# Minibinder mutations against UDP-N-acetyl-D-glucosamine 6-dehydrogenase

The target was UDP-N-acetyl-D-glucosamine 6-dehydrogenase from Candidatus Venteria ishoeyi.

Target sequence: MVGGHCIGVDPYYLIDKAQRVGYVADLLGAGRLINESMGDFIAHRAIDQLVRSGCIISESRITILGLSFKENVPDLRNTRVVDIIQALQQQGVTVQIHDPHVDTEEARIEHQLELCAETALKPADCVILAVTHQFYLEKGWDWILQLLDKQRGVVMDVKGALPREEKPDSILLWRL

Starting binder sequence: NSFFSPDGDDDGAEAWARFQKVAYEALEKGLTFEEAVAYVRKHLKEPSLVRQAIKVLRKIFARQ

Predicted complex (target, then binder):
Amino acid sequence: MVGGHCIGVDPYYLIDKAQRVGYVADLLGAGRLINESMGDFIAHRAIDQLVRSGCIISESRITILGLSFKENVPDLRNTRVVDIIQALQQQGVTVQIHDPHVDTEEARIEHQLELCAETALKPADCVILAVTHQFYLEKGWDWILQLLDKQRGVVMDVKGALPREEKPDSILLWRL
Amino acid sequence: NSFFSPDGDDDGAEAWARFQKVAYEALEKGLTFEEAVAYVRKHLKEPSLVRQAIKVLRKIFARQ
Repeated sequence: MVGGHCIGVDPYYLIDKAQRVGYVADLLGAGRLINESMGDFIAHRAIDQLVRSGCIISESRITILGLSFKENVPDLRNTRVVDIIQALQQQGVTVQIHDPHVDTEEARIEHQLELCAETALKPADCVILAVTHQFYLEKGWDWILQLLDKQRGVVMDVKGALPREEKPDSILLWRL
Repeated sequence: NSFFSPDGDDDGAEAWARFQKVAYEALEKGLTFEEAVAYVRKHLKEPSLVRQAIKVLRKIFARQ
């Protein structure tokens, strides 16, 4: 099992079958590609929600909240958030990235990404809460609503960290 | 379409699980690329999931 657990499939069964048909390396690599597609999955779900909301993708803006590899740390090594950003950029949407823990120069050097200060964030059509820093949870729905154009839009609460019972009516909420 | 259920949370997790399951099933069956594409179209049905699965399958088969 590489990069994560293969859901519902015994990896040794796949390896044995692949050896009979010559696919050993491809099956192990394929499992990795499927598991690593989470960022792409999230990005396309955000795009689908925007299209269904009547947005023109080339004129849309998405704000990503969090860039570090996990909550409440500045570490950018192995962050999966860059996969989300890359997939979104490939679709032609404008991406704004905020993270209160991550150093702006480190993001620029390590991933060629520009962080946006909170005060410089332009209203967006979608907000993706990718890393649930305590900074974001303490600000809550009211602050996230202010990040959205006309205080309505799509929120991708990747880890389901926002209290659903307090969701504003103007928000289309997606959770993983 | 499960993405628009009242609480939304089940939509995301369920969609991800379905995507993974069908993608792994196509690989397990030893299908050709075109057969794998037909398989995911049949079992996922939802256009956005199908497009994403085909993108992943294309990467997998390009390594062969």

All structures and binding outcomes here were computed, and none was measured.

## Round 1: D9->E

D9->E, in the binder's strand, left predicted affinity about the same, so the starting design remained the baseline. D9 had formed salt bridges with target R164 and R175. The longer glutamate paired with R164 and K167 and rested against L173, apparently an even exchange.

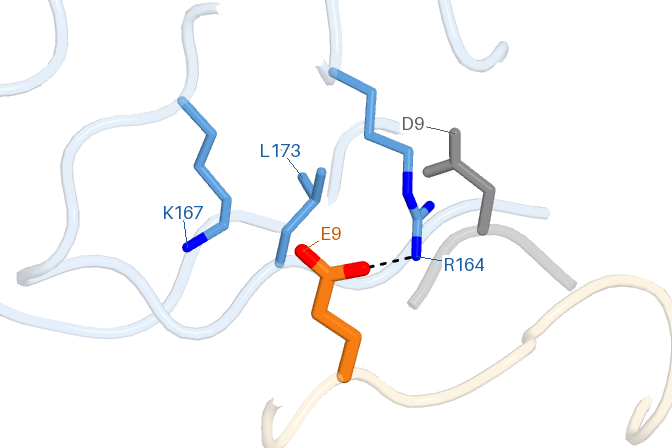
D9->E near target R164, K167 and L173, with the old side chain gray, the new one orange and target residues blue. Each close-up shows one of several predicted models, with close polar atoms joined by dashes; a bond that most other predictions lack is treated as absent in the text.

## Round 2: D10->E

With D10->E, the next strand position, the design was predicted to bind better and became the baseline. D10 had no consistent partner. E10 formed salt bridges with target R45 and R52, hydrogen-bonded to Q49 and W174, and lay against W174. The extra methylene probably brought the charge within reach of the arginines, outweighing repulsion from nearby target D48.

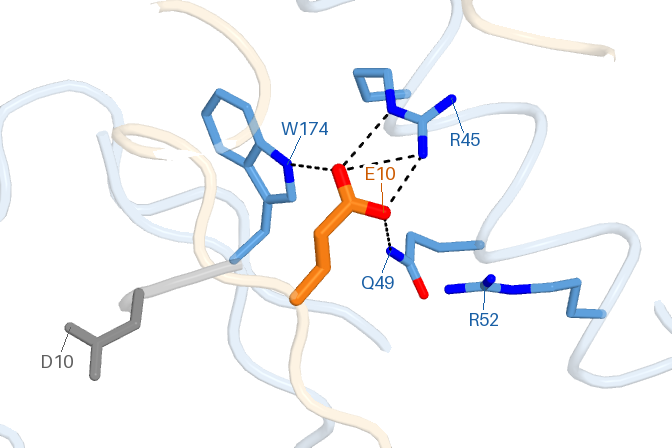
D10->E with target R45, Q49, R52 and W174.

## Round 3: D9->E

Repeated on the new baseline, D9->E was expected to give a weaker binder and was dropped. Here D9 paired with target K167 and hydrogen-bonded to the L173 backbone. E9 gave up both for a salt bridge to R164, though neighboring binder residues gained backbone hydrogen bonds. The contrast with round 1 suggested that E10 had changed what suited position 9.

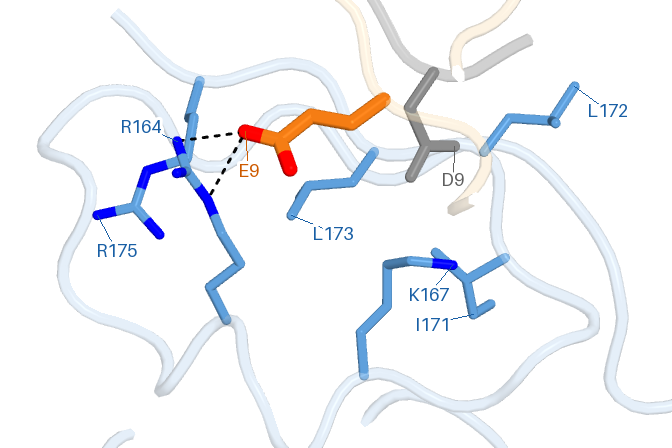
D9->E with target R164, K167, L173 and R175.

## Round 4: Q20->L

Predicted affinity was far lower after Q20->L, in the binder's first helix, and the mutation was discarded. Q20 had touched target I34 and hydrogen-bonded to N35. Leucine may have been a poor match for this partly polar site, but the variant could not be placed reliably, leaving the cause uncertain.

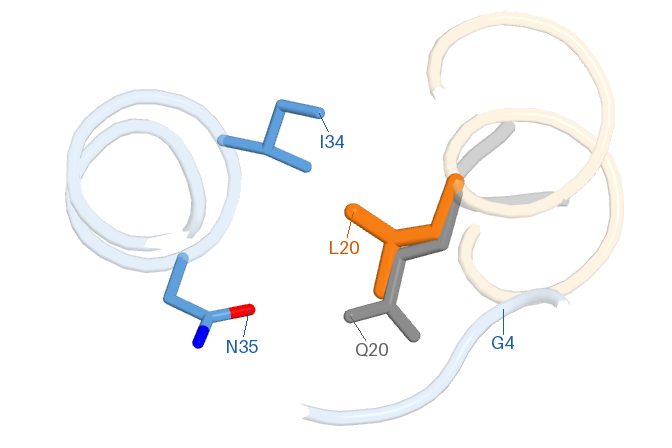
Q20->L overlaid on the baseline pose, with target G4, I34 and N35.

## Round 5: E10->W

The E10->W variant was predicted to bind far worse and was rejected. No trustworthy binding arrangement emerged. A bulky, neutral indole could not have kept the glutamate's salt bridges to target R45 and R52, and may also have crowded the site.

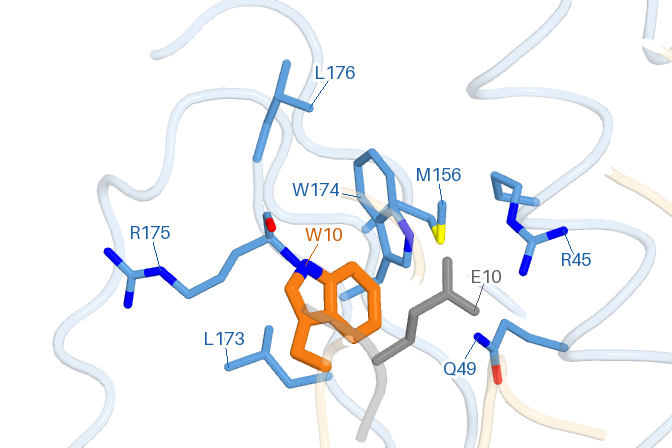
E10->W overlaid on the baseline pose, with target R45, Q49 and W174.

## Round 6: K21->R

K21->R, in the first helix, made little difference to predicted affinity and was not kept. Neither side chain held a lasting contact with the target, so exchanging these positive residues probably had little to act on.

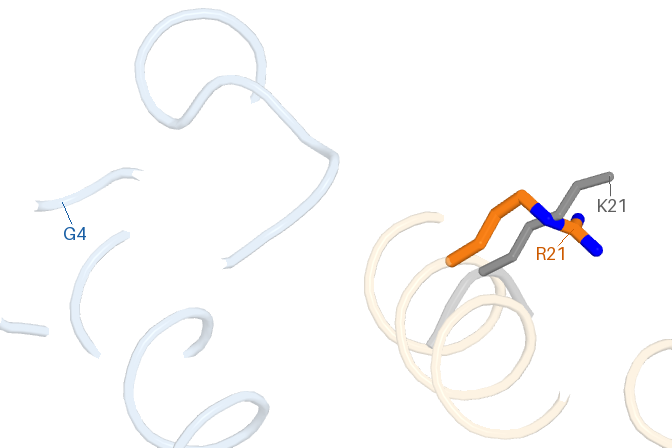
K21->R with target G4.

## Round 7: G8->Y

G8->Y, in the loop before the strand, was expected to make a weaker binder, and glycine stayed. Both residues only grazed target L172, while binder Q52 lost its contacts with target H44 and the F41 backbone. The local contacts did not explain the result, though the loop may have needed glycine's flexibility.

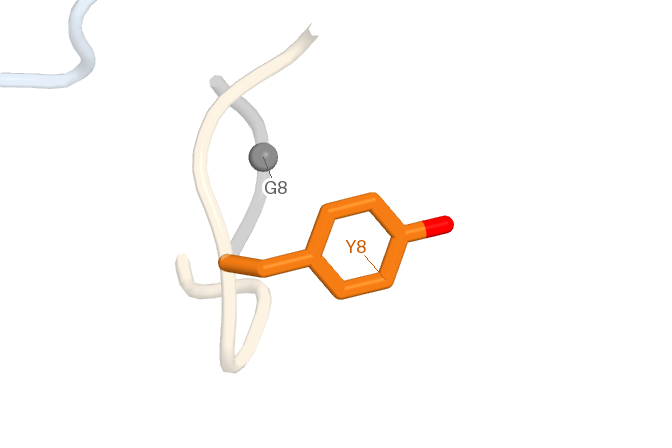
G8->Y, with no target residue close enough to be drawn.

## Round 8: E10->Q

E10->Q lowered predicted affinity and was set aside. Q10 made backbone hydrogen bonds with target L173 and R175, but the salt bridges to R45 and R52 and the links to Q49 and W174 were gone. Since glutamine is about the size of glutamate, the position appeared to need charge as well as reach.

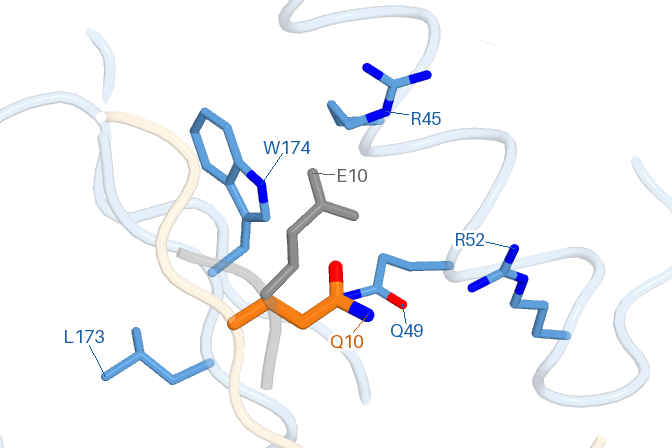
E10->Q with target R45, Q49, R52, L173 and W174.

## Round 9: S48->T

The S48->T variant, altered in the third helix, was predicted to bind about as well as the baseline, which stood. Both hydroxyl-bearing residues hydrogen-bonded to target R45. Threonine also touched target D48, without evident benefit.

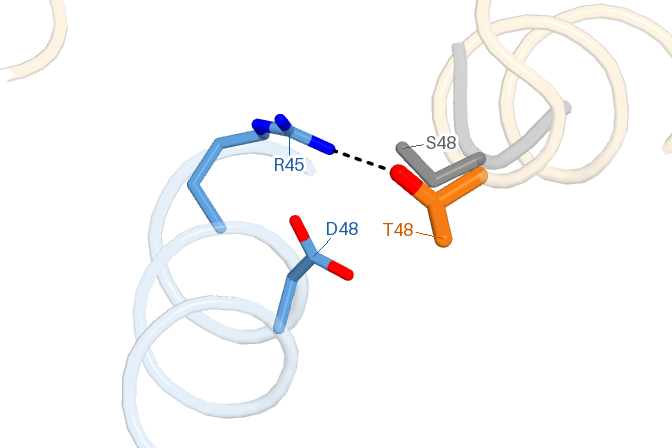
S48->T with target R45 and D48.

## Round 10: K21->H

Predicted affinity hardly moved with K21->H, and lysine was retained. Histidine reached target C6, where lysine had no stable partner. Together with round 6, this suggested that position 21 contributed little.

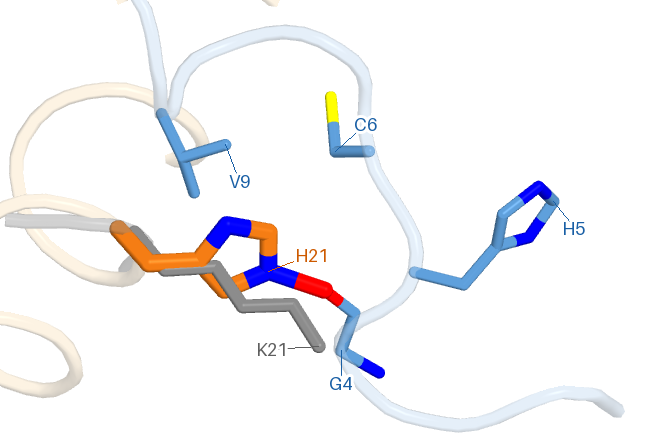
K21->H with target G4, H5, C6 and V9.

## Round 11: R63->G

R63->G, near the end of the third helix, was expected to give a binder of similar strength and was not adopted. R63 had leaned against target L33 but sat near the positive R32. Glycine removed both the contact and the likely repulsion, which may have canceled out.

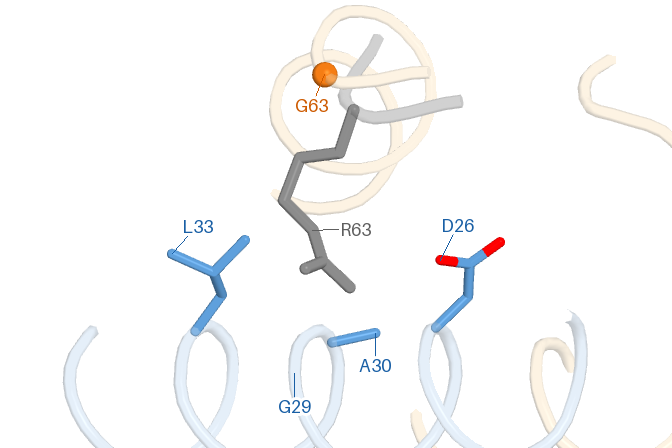
R63->G with target D26, G29, A30 and L33.

## Round 12: A23->V

A23->V, in the first helix, gave higher predicted affinity and was carried into the baseline. Both residues touched target I34, and the larger, branched valine probably covered that hydrophobic side chain more fully. The gain came despite the loss of the hydrogen bond between binder Q20 and target N35 in this model.

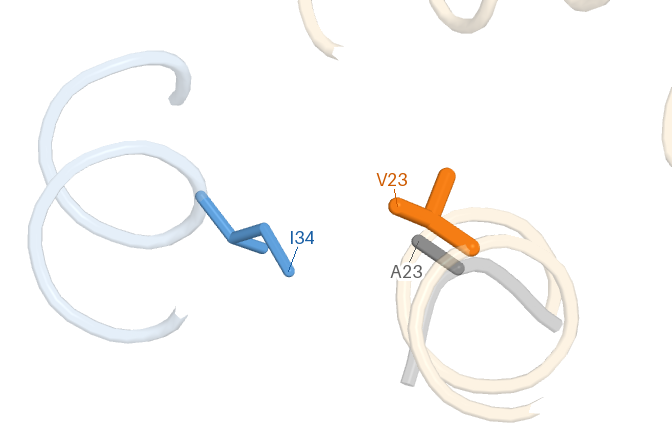
A23->V with target I34.

## Round 13: D9->L

With D9->L, the design was expected to be a much weaker binder, so aspartate stayed. Leucine still touched target K167 and L173, but could form neither the salt bridge to K167 nor the hydrogen bond to the L173 backbone. Binder A13 also lost its backbone bond to target R175. Nonpolar contact seemed a poor substitute for these polar links.

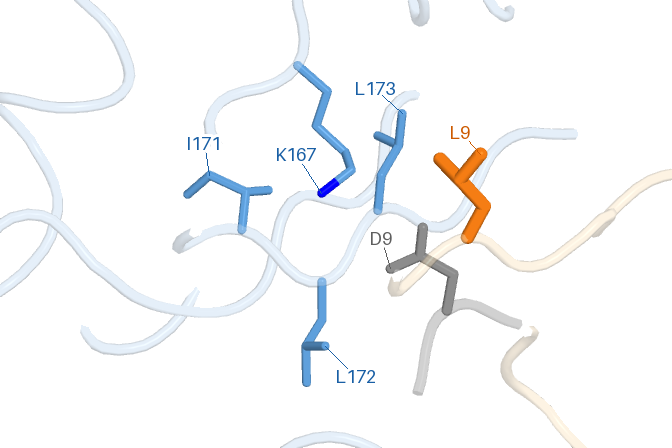
D9->L with target K167, I171, L172 and L173.

## Round 14: D9->V

The D9->V variant was predicted to bind worse and was not retained. Valine likewise lost aspartate's polar links, though it touched target R164, K167, L173 and R175. Binder G8 and E10 gained backbone hydrogen bonds with the target strand. Those bonds and valine's preference for strands may explain why it cost less than leucine.

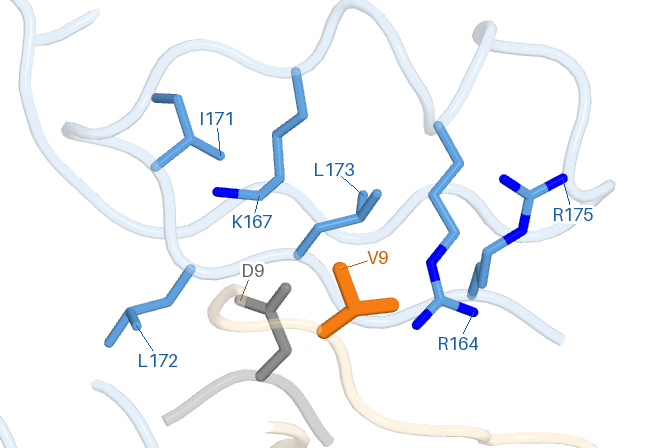
D9->V with target R164, K167, L173 and R175.

## Round 15: Q52->F

Q52->F, in the third helix, was expected to produce a stronger binder and joined the baseline. Q52 had hydrogen-bonded to the backbone of target D40 and F41 and touched F41 and H44. F52 gave up those bonds and settled against all three residues, while binder F19 traded target F41 for I34. An aromatic ring probably suited the surface formed by F41 and H44 better than an amide did.

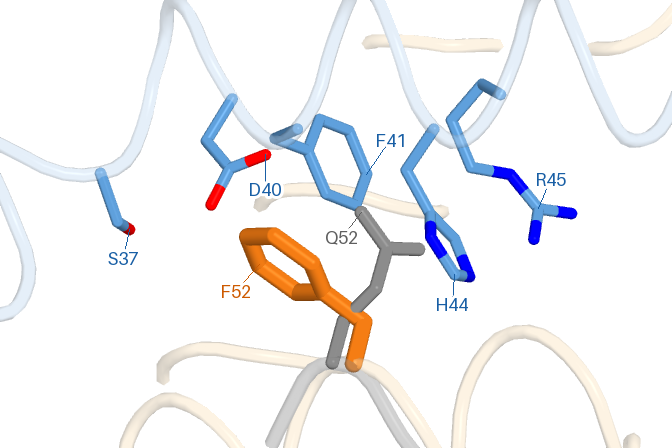
Q52->F with target D40, F41 and H44.

## Round 16: F4->Y

F4->Y, in the N-terminal loop, left predicted affinity essentially unchanged and was passed over. Both rings lay against target R52, and tyrosine added hydrogen bonds to R45 and R52. Such bonds may have done little more than replace those made with water.

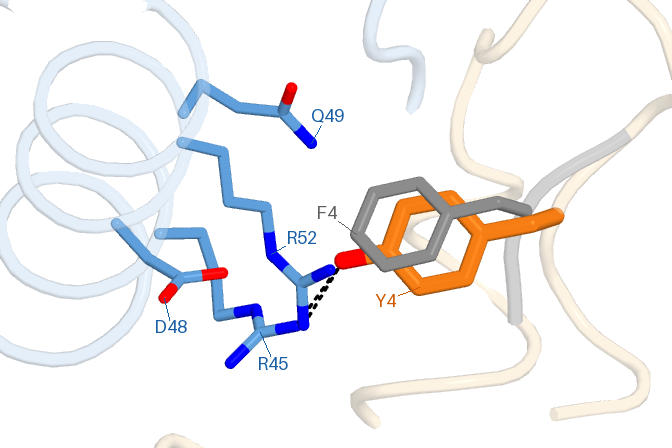
F4->Y with target R45 and R52.

## Round 17: F52->Y

Predicted affinity was lower with F52->Y, so phenylalanine remained. Tyrosine kept the contacts with target D40, F41 and H44 and added hydrogen bonds to D40 and the F41 backbone. However, binder E10 lost its backbone bond to target L173, and binder F19 switched from I34 back to F41. Accommodating the hydroxyl may have disturbed the wider fit.

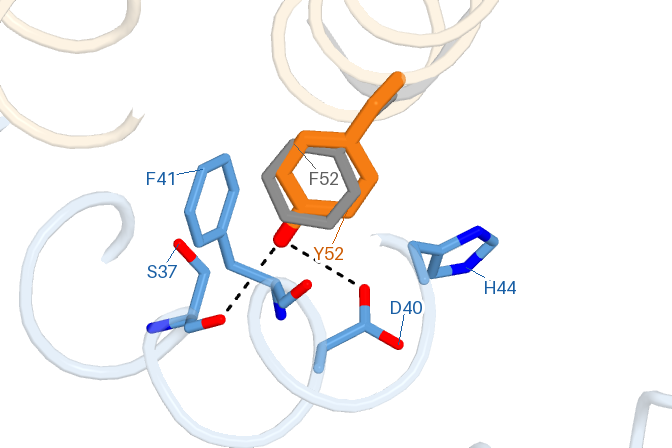
F52->Y with target S37, D40, F41 and H44.

## Round 18: Q20->K

The Q20->K variant was predicted to bind much like the baseline and was not taken forward. Lysine kept the contact with target I34 but lacked the hydrogen bond to N35, which Q20 made in this comparison. That bond therefore seemed dispensable, and its loss alone was unlikely to explain round 4. A flexible side chain with a polar tip may have been what mattered.

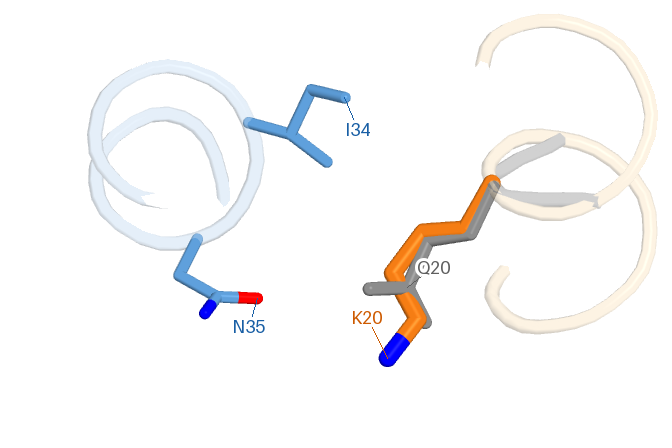
Q20->K with target I34 and N35.

## Round 19: E46->D

E46->D, in the loop before the third helix, had no clear effect on predicted affinity, and the baseline held. Both acids formed salt bridges with target R45 and R52 and sat near D48. Unlike at position 10, either length appeared to reach.

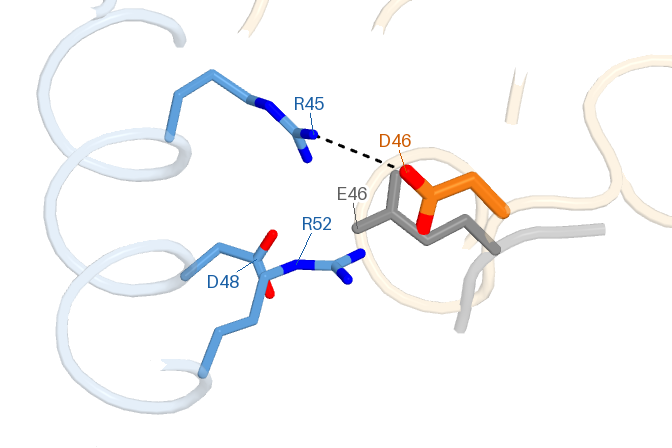
E46->D with target R45, D48 and R52.

## The best design and what the target wants

The best design combined D10->E, A23->V and Q52->F. It was predicted to bind far better than the start, with a confidently modelled interface.

Final binder sequence: NSFFSPDGDEDGAEAWARFQKVVYEALEKGLTFEEAVAYVRKHLKEPSLVRFAIKVLRKIFARQ

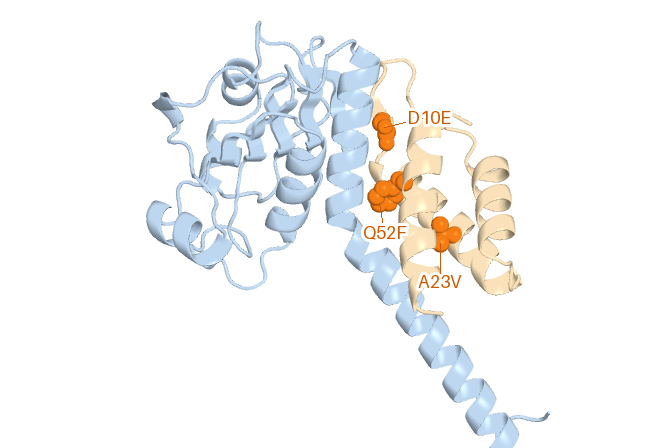
The final complex, with the target pale blue, the binder pale orange and side chains that differ from the start as orange spheres.

The predictions favored acids of particular lengths on the binder's strand: aspartate at 9, facing target R164, K167 and the L173 backbone, and glutamate at 10, reaching R45 and W174. Either acid served at 46, beside target R45 and R52.

Along the target's helical face, they favored hydrophobic side chains: valine at binder position 23 against I34, and phenylalanine at 52 against F41 and H44. Binder W16 covered target M38, F41 and L176, L49 met F41, and F19, Y24 and I60 gathered around I34. Binder G12 and A13 made backbone bonds to target R175, and K55 paired with D40. These supporting positions were never varied, so their importance was inferred from contacts alone.

Positions 4, 21, 48 and 63 tolerated the changes tried, and 20 accepted glutamine or lysine. The predictions argued against neutral replacements at 9 or 10, glutamate at 9 alongside E10, leucine at 20, and tyrosine at 8 or 52. They favored a well-placed charge or a closer hydrophobic fit over simply adding hydrogen bonds.